Nanobody design against a Castellaniella antitoxin-domain protein

A methionine at the end of a helix stands out in this site on the Antitoxin Xre/MbcA/ParS toxin-binding domain-containing protein from Castellaniella. Hydrophobic and acidic side chains make up much of the remaining surface, and the binder is a 113-residue nanobody. Every structure and outcome here comes from prediction, not experiment.

Target sequence: MNEYMALESVDIIDVVRMGVPALAIDDLARGMGVPSARLITWMGWPVAAIERKIRARSALSKAAGGQVFLLIQLISQIQQMVNESGNPDGFDAAAWLGNWLTELNPALGCVSPGEYMDTAAGFSLLSDTLARMQSGAYV

Starting nanobody: DVQLQASGGGSVQAGGSLRLSCVASQNLLFAAYMGWYRQVPGSQRERVALISVDNTLYAGSVEGRFTISRDNAKNSIYLQMNNLKPEDSAVYYCRAQSYGSYWGQGTQVTVSS

Modelled complex:
Amino acid sequence: MNEYMALESVDIIDVVRMGVPALAIDDLARGMGVPSARLITWMGWPVAAIERKIRARSALSKAAGGQVFLLIQLISQIQQMVNESGNPDGFDAAAWLGNWLTELNPALGCVSPGEYMDTAAGFSLLSDTLARMQSGAYV
Amino acid sequence: DVQLQASGGGSVQAGGSLRLSCVASQNLLFAAYMGWYRQVPGSQRERVALISVDNTLYAGSVEGRFTISRDNAKNSIYLQMNNLKPEDSAVYYCRAQSYGSYWGQGTQVTVSS
């Protein structure tokens, strides 16, 4: 994303330390068109524990808050890829990502990309996979 | 889609006070964070204050003089600005960050010596 409103690393660090609301997970799941329980499972979190935090309107742990921002950054990457291709009209990066994470992916050995969201290294793999797709084939 | 409307700017003498408001088109409980930023022409937009859940953070230049707050029932955040200085003159923008970044239109604050 080539916008002055892009997420800055210092803002992310400070916000993770301040506390990311667990309700952000429901918002992400809705935007991505996936069930909240599925997203929570992909992130490697205990579903019941996270659902309790959502009901209590409490903050996620620092580690979980950081993972939320890794996901947000992935959505931002996809939006930037589409903006650079010149085809942004009507494109919903969150919804596209939700579908992409669910379907088996030949570039990843035919596994669902969502299976990689439980670690930072997994997010790096997903980001790299998306970047390779940008070379003209996808979006 | 969240739309933000900032207001409350104006002109004030140094040492004075202003209260900025930012109203969202829907509740902000899901936002990862919200905040106020400011920009002087020819400069990059700079962070002034952030709020997330129950915690706040301020730029060093405004700490002790500015207070960010929110009213979830009114889908609003506020910036109380006290003891204003000429260097506080800028366009002030509110921001809400979910998986997308949403910005208000900005409100001008002018502090004369």

Numbering is sequential along each chain, and all swaps are in the binder. At the start, CDR2 gathers around target Met18, CDR1 covers target Val15, Leu23 and Phe69, and Tyr99 of CDR3 lies against target Leu28 and its neighbours. Binder Arg47 and Arg95 form salt bridges to the acidic patch around target Asp11.

Candidate 1. Modeling suggests that, upon p.Ile51Val, the binder retains about the same affinity. Either side chain at this CDR2 position only grazes target Met18, so trimming a carbon probably matters little. The swap is not kept.

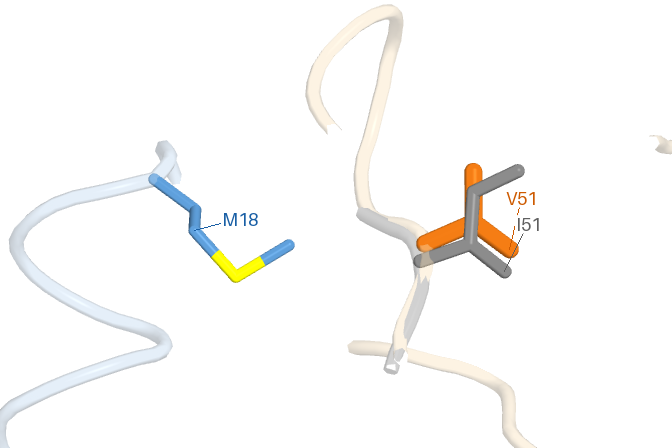
The p.Ile51Val swap beside target Met18, with the old side chain gray, the new one orange and the target blue. Dashes in these pictures mark polar contacts in a single prediction; only those that persist from model to model count as bonds in the text.

Candidate 2. The p.Leu29Ile + p.Tyr33Arg pair is predicted to compromise affinity severely. In CDR1, Leu29 is peripheral, while Tyr33 rests on target Val15 and Phe69. The variant cannot be placed reliably. A charge against that hydrophobic patch is a plausible cause, but neither swap is tested alone.

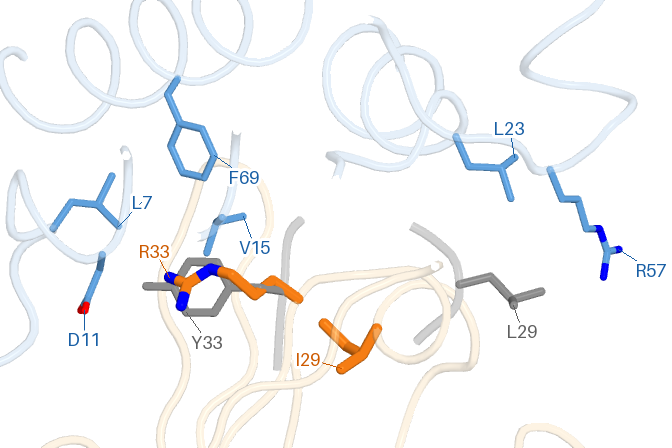
The p.Leu29Ile + p.Tyr33Arg swaps laid onto the earlier pose, near target Val15, Leu23, Arg57 and Phe69.

Candidate 3. Introducing p.Val53Pro greatly decreases predicted affinity. Val53 in CDR2 touches target Pro21 and Ala59, whereas proline keeps only Pro21. Binder Ser52 also loses its hydrogen bond to the backbone of target Gly19, suggesting that the rigid ring distorts the loop.

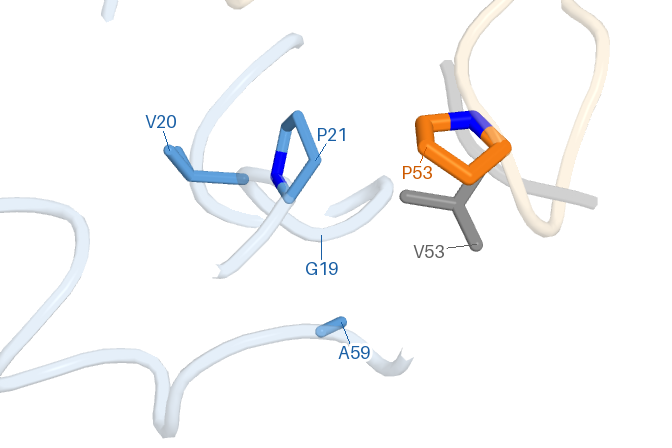
The p.Val53Pro swap with target Gly19, Val20, Pro21 and Ala59.

Candidate 4. The computed outcome for p.Thr56Ile, against the best design so far, is a large loss. This CDR2 position hardly reaches target Met18 either way. Binder Arg47 gains packing on target Asp14, and binder Ser52 a hydrogen bond to the Met18 backbone, so the contacts do not explain the loss.

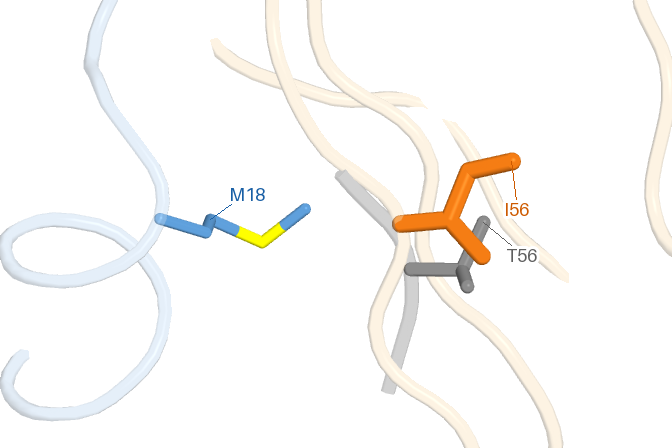
The p.Thr56Ile swap beside target Met18.

Candidate 5. Upon p.Phe30Asn, the complex is predicted to form more readily. Both residues at this CDR1 position lie against target Leu23 and Asp27. A small polar amide may suit the neighbouring carboxylate better than a phenyl ring does. This becomes the best design so far.

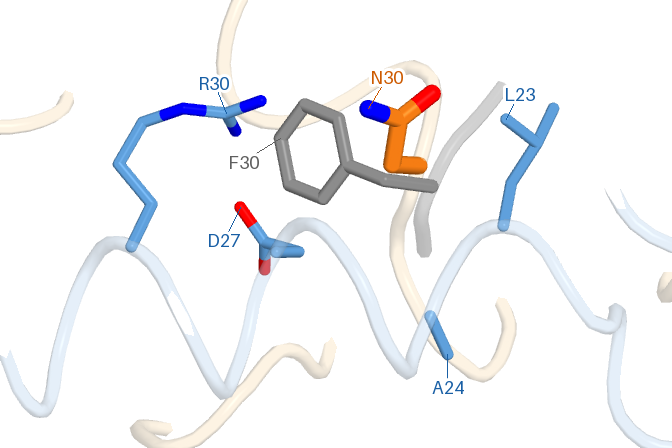
The p.Phe30Asn swap with target Leu23, Ala24, Asp27 and Arg30.

Candidate 6. Modeling suggests that, upon p.Val53Ala + p.Tyr99Asn, the binder loses much of its affinity. Beforehand, binder Val53 meets target Pro21 and Ala59, and binder Tyr99 meets target Leu28, Gly31 and Ala94. Afterwards, no dependable pose emerges. Both swaps remove packing surface, so either could be responsible.

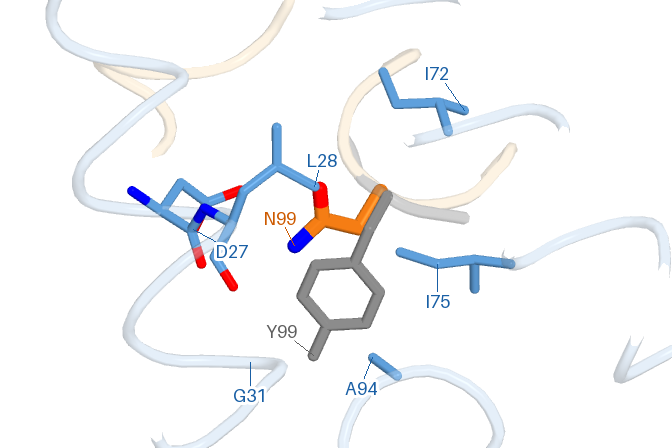
The p.Tyr99Asn swap laid onto the earlier pose, near target Leu28, Gly31 and Ala94.

Candidate 7. The p.Asn30Asp swap is expected to leave affinity about level. Aspartate stays on target Leu23 but gives up contact with target Asp27, perhaps because like charges repel. That contact appears dispensable, and Asn30 stays.

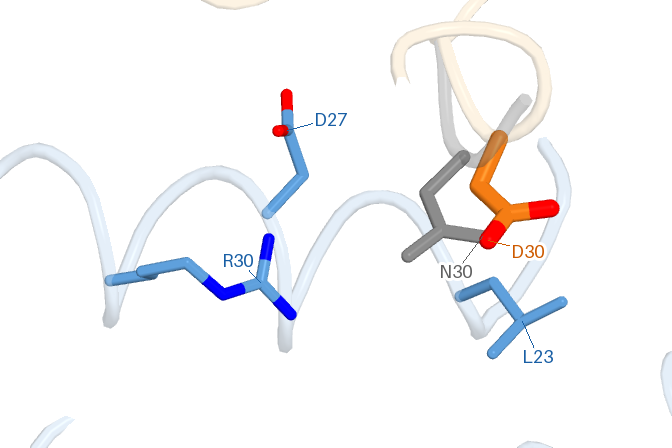
The p.Asn30Asp swap with target Leu23, Asp27 and Arg30.

Candidate 8. Introducing p.Ala32Val + p.Arg95Tyr leaves predicted affinity essentially unchanged. Valine in CDR1 keeps target Phe69 and adds target Val20. Tyrosine in CDR3 forfeits the salt bridges to target Glu8 and Asp11 and merely brushes target Leu7. The effects may cancel, or both may be small. Neither swap is kept.

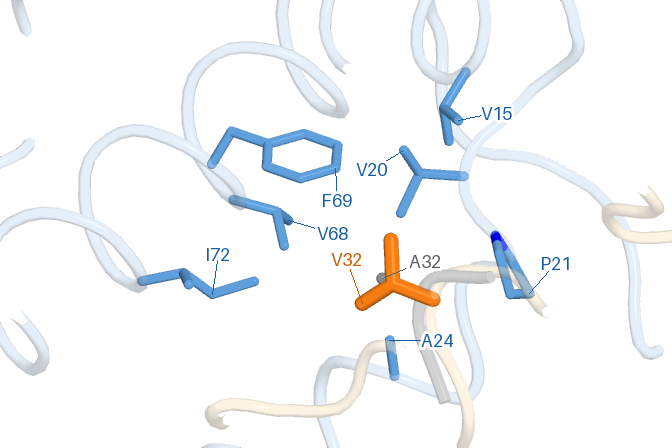
The p.Ala32Val swap with target Val15, Val20 and Phe69.

Candidate 9. The computed outcome for p.Tyr33Thr is a wash. Threonine keeps target Val15 but loses Phe69, and the binder shifts. Its Asn30 and Ala32 leave target Asp27 and Phe69, respectively, while its Ala31 picks up target Leu23 and Asp27 and its Val53 reaches target Ser58. The new contacts may offset the lost ones. Tyr33 stays.

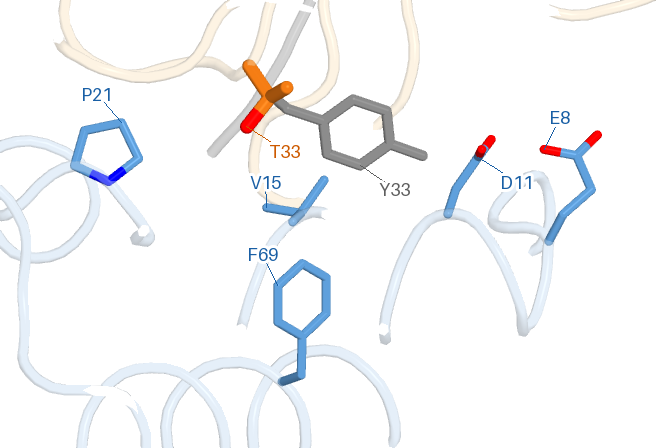
The p.Tyr33Thr swap with target Asp11, Val15 and Phe69.

Candidate 10. Upon p.Ser52Ala + p.Val53Ser, the complex is expected to form more readily. Binder Ala52 still rests on target Met18, and the hydrogen bond to the target Gly19 backbone passes from position 52 to Ser53, which gives up valine's packing on target Pro21 and Ala59. The hydroxyl may be better placed there, though the swaps cannot be credited separately. Both carry forward.

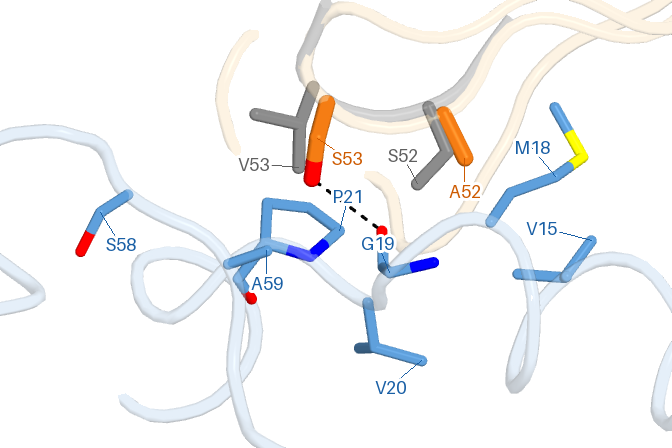
The p.Ser52Ala + p.Val53Ser swaps with target Met18, Gly19, Pro21 and Ala59.

Candidate 11. Modeling suggests that, upon p.Ala31Gly, the binder gains affinity. Alanine in CDR1 only skims target Pro21, and glycine lightly touches that residue and target Ala24 and Asp27. The backbone of binder Tyr99 gains a hydrogen bond to Asp27, so removing the methyl may let the loops settle closer. Gly31 is kept.

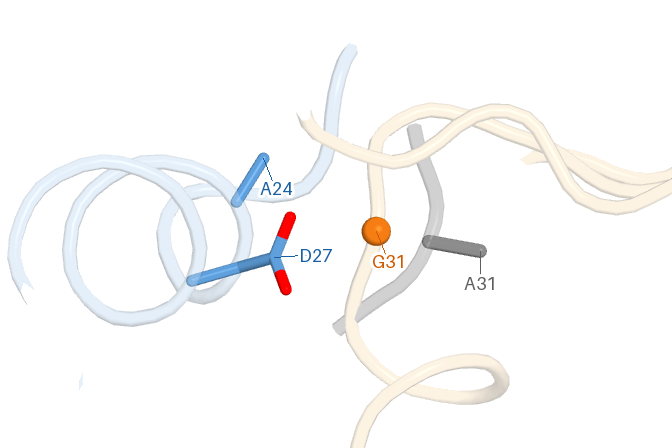
The p.Ala31Gly swap with target Ala24 and Asp27.

Candidate 12. The p.Ala32Ile swap compromises predicted affinity. Isoleucine keeps target Phe69 and adds Val20, but binder Tyr33 leaves Phe69, binder Arg95 loses its salt bridge to target Glu8, and binder Tyr99 loses its bond to target Asp27. The extra bulk probably displaces other parts of the interface.

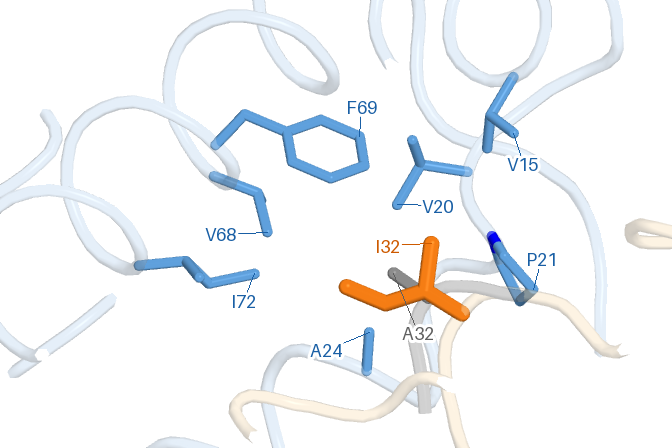
The p.Ala32Ile swap with target Val20, Phe69 and Ile72.

Candidate 13. Introducing p.Asn30Pro sharply decreases modeled affinity. Proline still meets target Leu23, but binder Ala32 comes off target Phe69, and target Asp27 bonds to the backbone of binder Gly31 instead of Tyr99. Proline's restricted backbone may reshape CDR1.

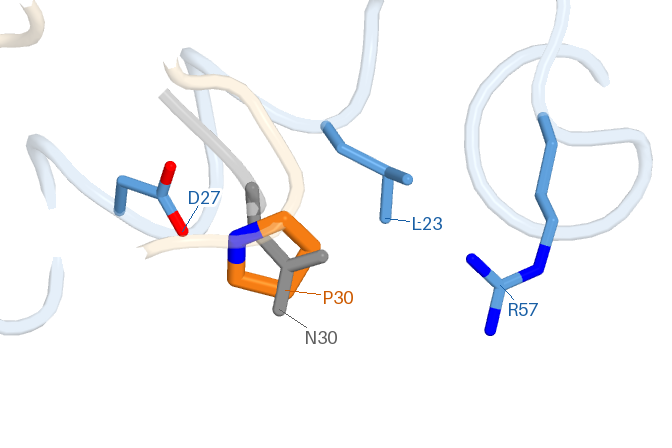
The p.Asn30Pro swap with target Leu23, Asp27 and Arg57.

Candidate 14. The predicted outcome for p.Leu50Val, against the best design so far, is a large loss. Both CDR2 side chains contact target Met18, yet the bond from binder Tyr99 to target Asp27 disappears. The shorter, beta-branched valine may seat the binder differently.

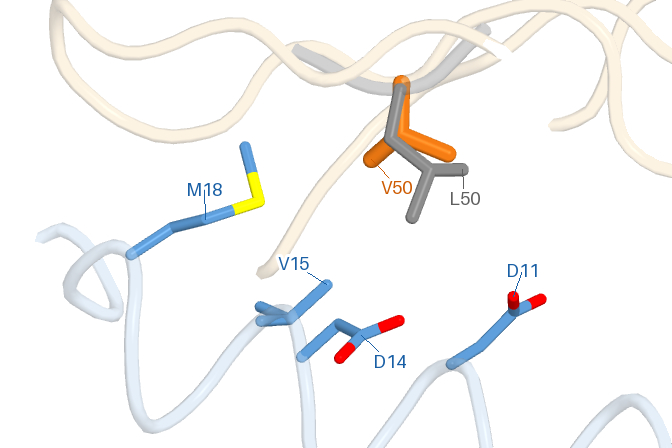
The p.Leu50Val swap with target Asp11, Asp14, Val15 and Met18.

Candidate 15. Upon p.Tyr33Phe, the complex is predicted to form far less readily. The ring still covers target Val15 and Phe69, but binder Arg95 and Tyr99 lose their respective polar links to target Glu8 and Asp27. Since threonine is tolerated in an earlier background, a hydroxyl may matter here, although no hydrogen bond from it is evident.

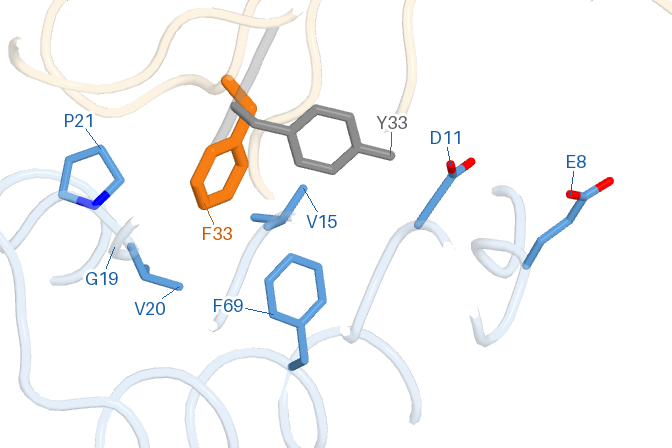
The p.Tyr33Phe swap with target Glu8, Asp11, Val15 and Phe69.

Candidate 16. Modeling suggests that, upon p.Ile51Tyr, the binder holds roughly the same affinity. Contact with target Met18 remains marginal, and binder Ser53 adds packing against target Gly19. Position 51 seems to contribute little directly, and Ile51 stays.

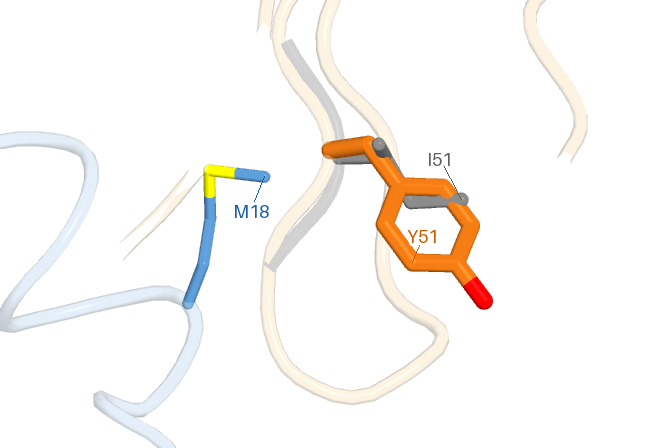
The p.Ile51Tyr swap beside target Met18.

Candidate 17. The p.Asn30Asp + p.Tyr99Phe pair badly compromises predicted affinity. Beforehand, binder Asn30 touches target Leu23, and binder Tyr99 lies across target Asp27, Leu28, Gly31 and Ala94. The variant's placement is uncertain. Asp30 alone is neutral in candidate 7, which casts suspicion on the missing tyrosine hydroxyl, but the background has since changed.

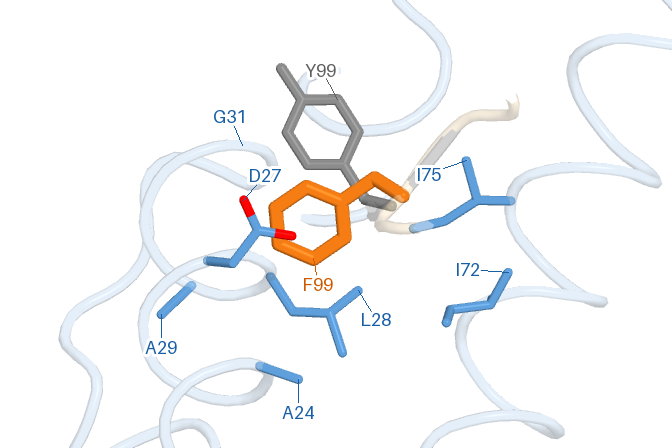
The p.Tyr99Phe swap laid onto the earlier pose, near target Asp27, Leu28 and Gly31.

Candidate 18. Introducing p.Ser98Asn + p.Tyr99Asn greatly decreases computed affinity. In CDR3, Ser98 only brushes target Asp27 and Ile72, while Tyr99 supplies broad packing and a backbone hydrogen bond. No trustworthy pose results. Losing the ring is the likelier cause, though this is not isolated.

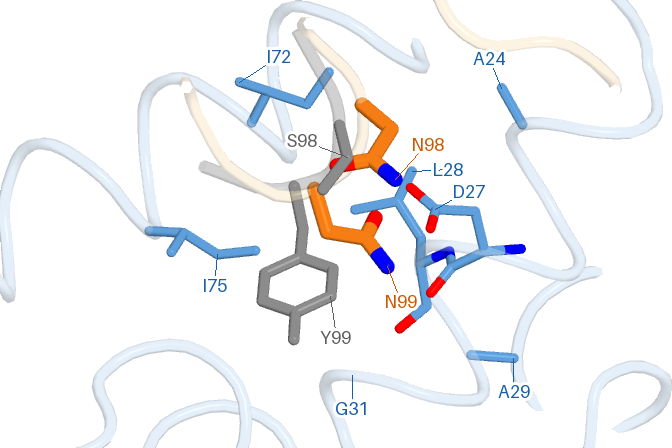
The p.Ser98Asn + p.Tyr99Asn swaps laid onto the earlier pose, near target Asp27, Leu28 and Ile72.

The best design overall is candidate 11, carrying p.Phe30Asn + p.Ala31Gly + p.Ser52Ala + p.Val53Ser. It is predicted to bind far better than the start, with a confidently modeled interface.

Final nanobody: DVQLQASGGGSVQAGGSLRLSCVASQNLLNGAYMGWYRQVPGSQRERVALIASDNTLYAGSVEGRFTISRDNAKNSIYLQMNNLKPEDSAVYYCRAQSYGSYWGQGTQVTVSS

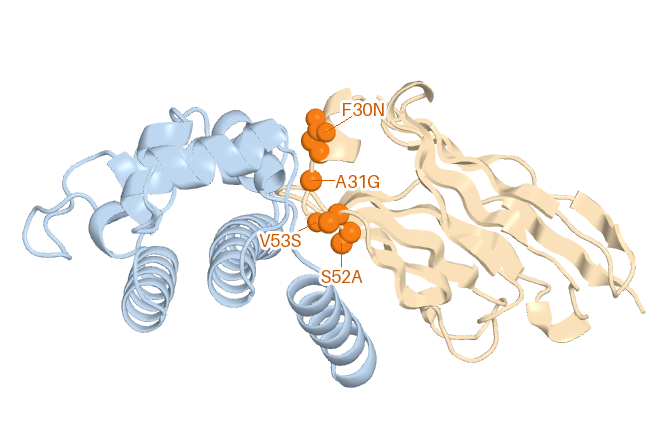
The whole final complex, with the target pale blue, the binder pale orange and side chains that differ from the start as orange spheres.

Around target Met18, the predictions favor binder Leu50, Ala52 and Leu57 for nonpolar packing, with Ser53 and Asn55 hydrogen-bonding to the target backbone. In CDR1 they favor a small polar residue at 30, glycine at 31, and a small Ala32 beside Tyr33 on the target's Val15 and Phe69 patch. Binder Tyr99 covers the helix around target Leu28, its backbone bonded to target Asp27. Binder Tyr37, Arg47 and Arg95 complement the acidic patch, although the first two are never varied and Arg95 is replaceable in one paired swap.

The predictions disfavor proline at binder position 30 or 53, isoleucine at 32 or 56, valine at 50 and phenylalanine at 33. Arginine at 33 and every replacement of Tyr99 also fare poorly, though these are seen only alongside other swaps.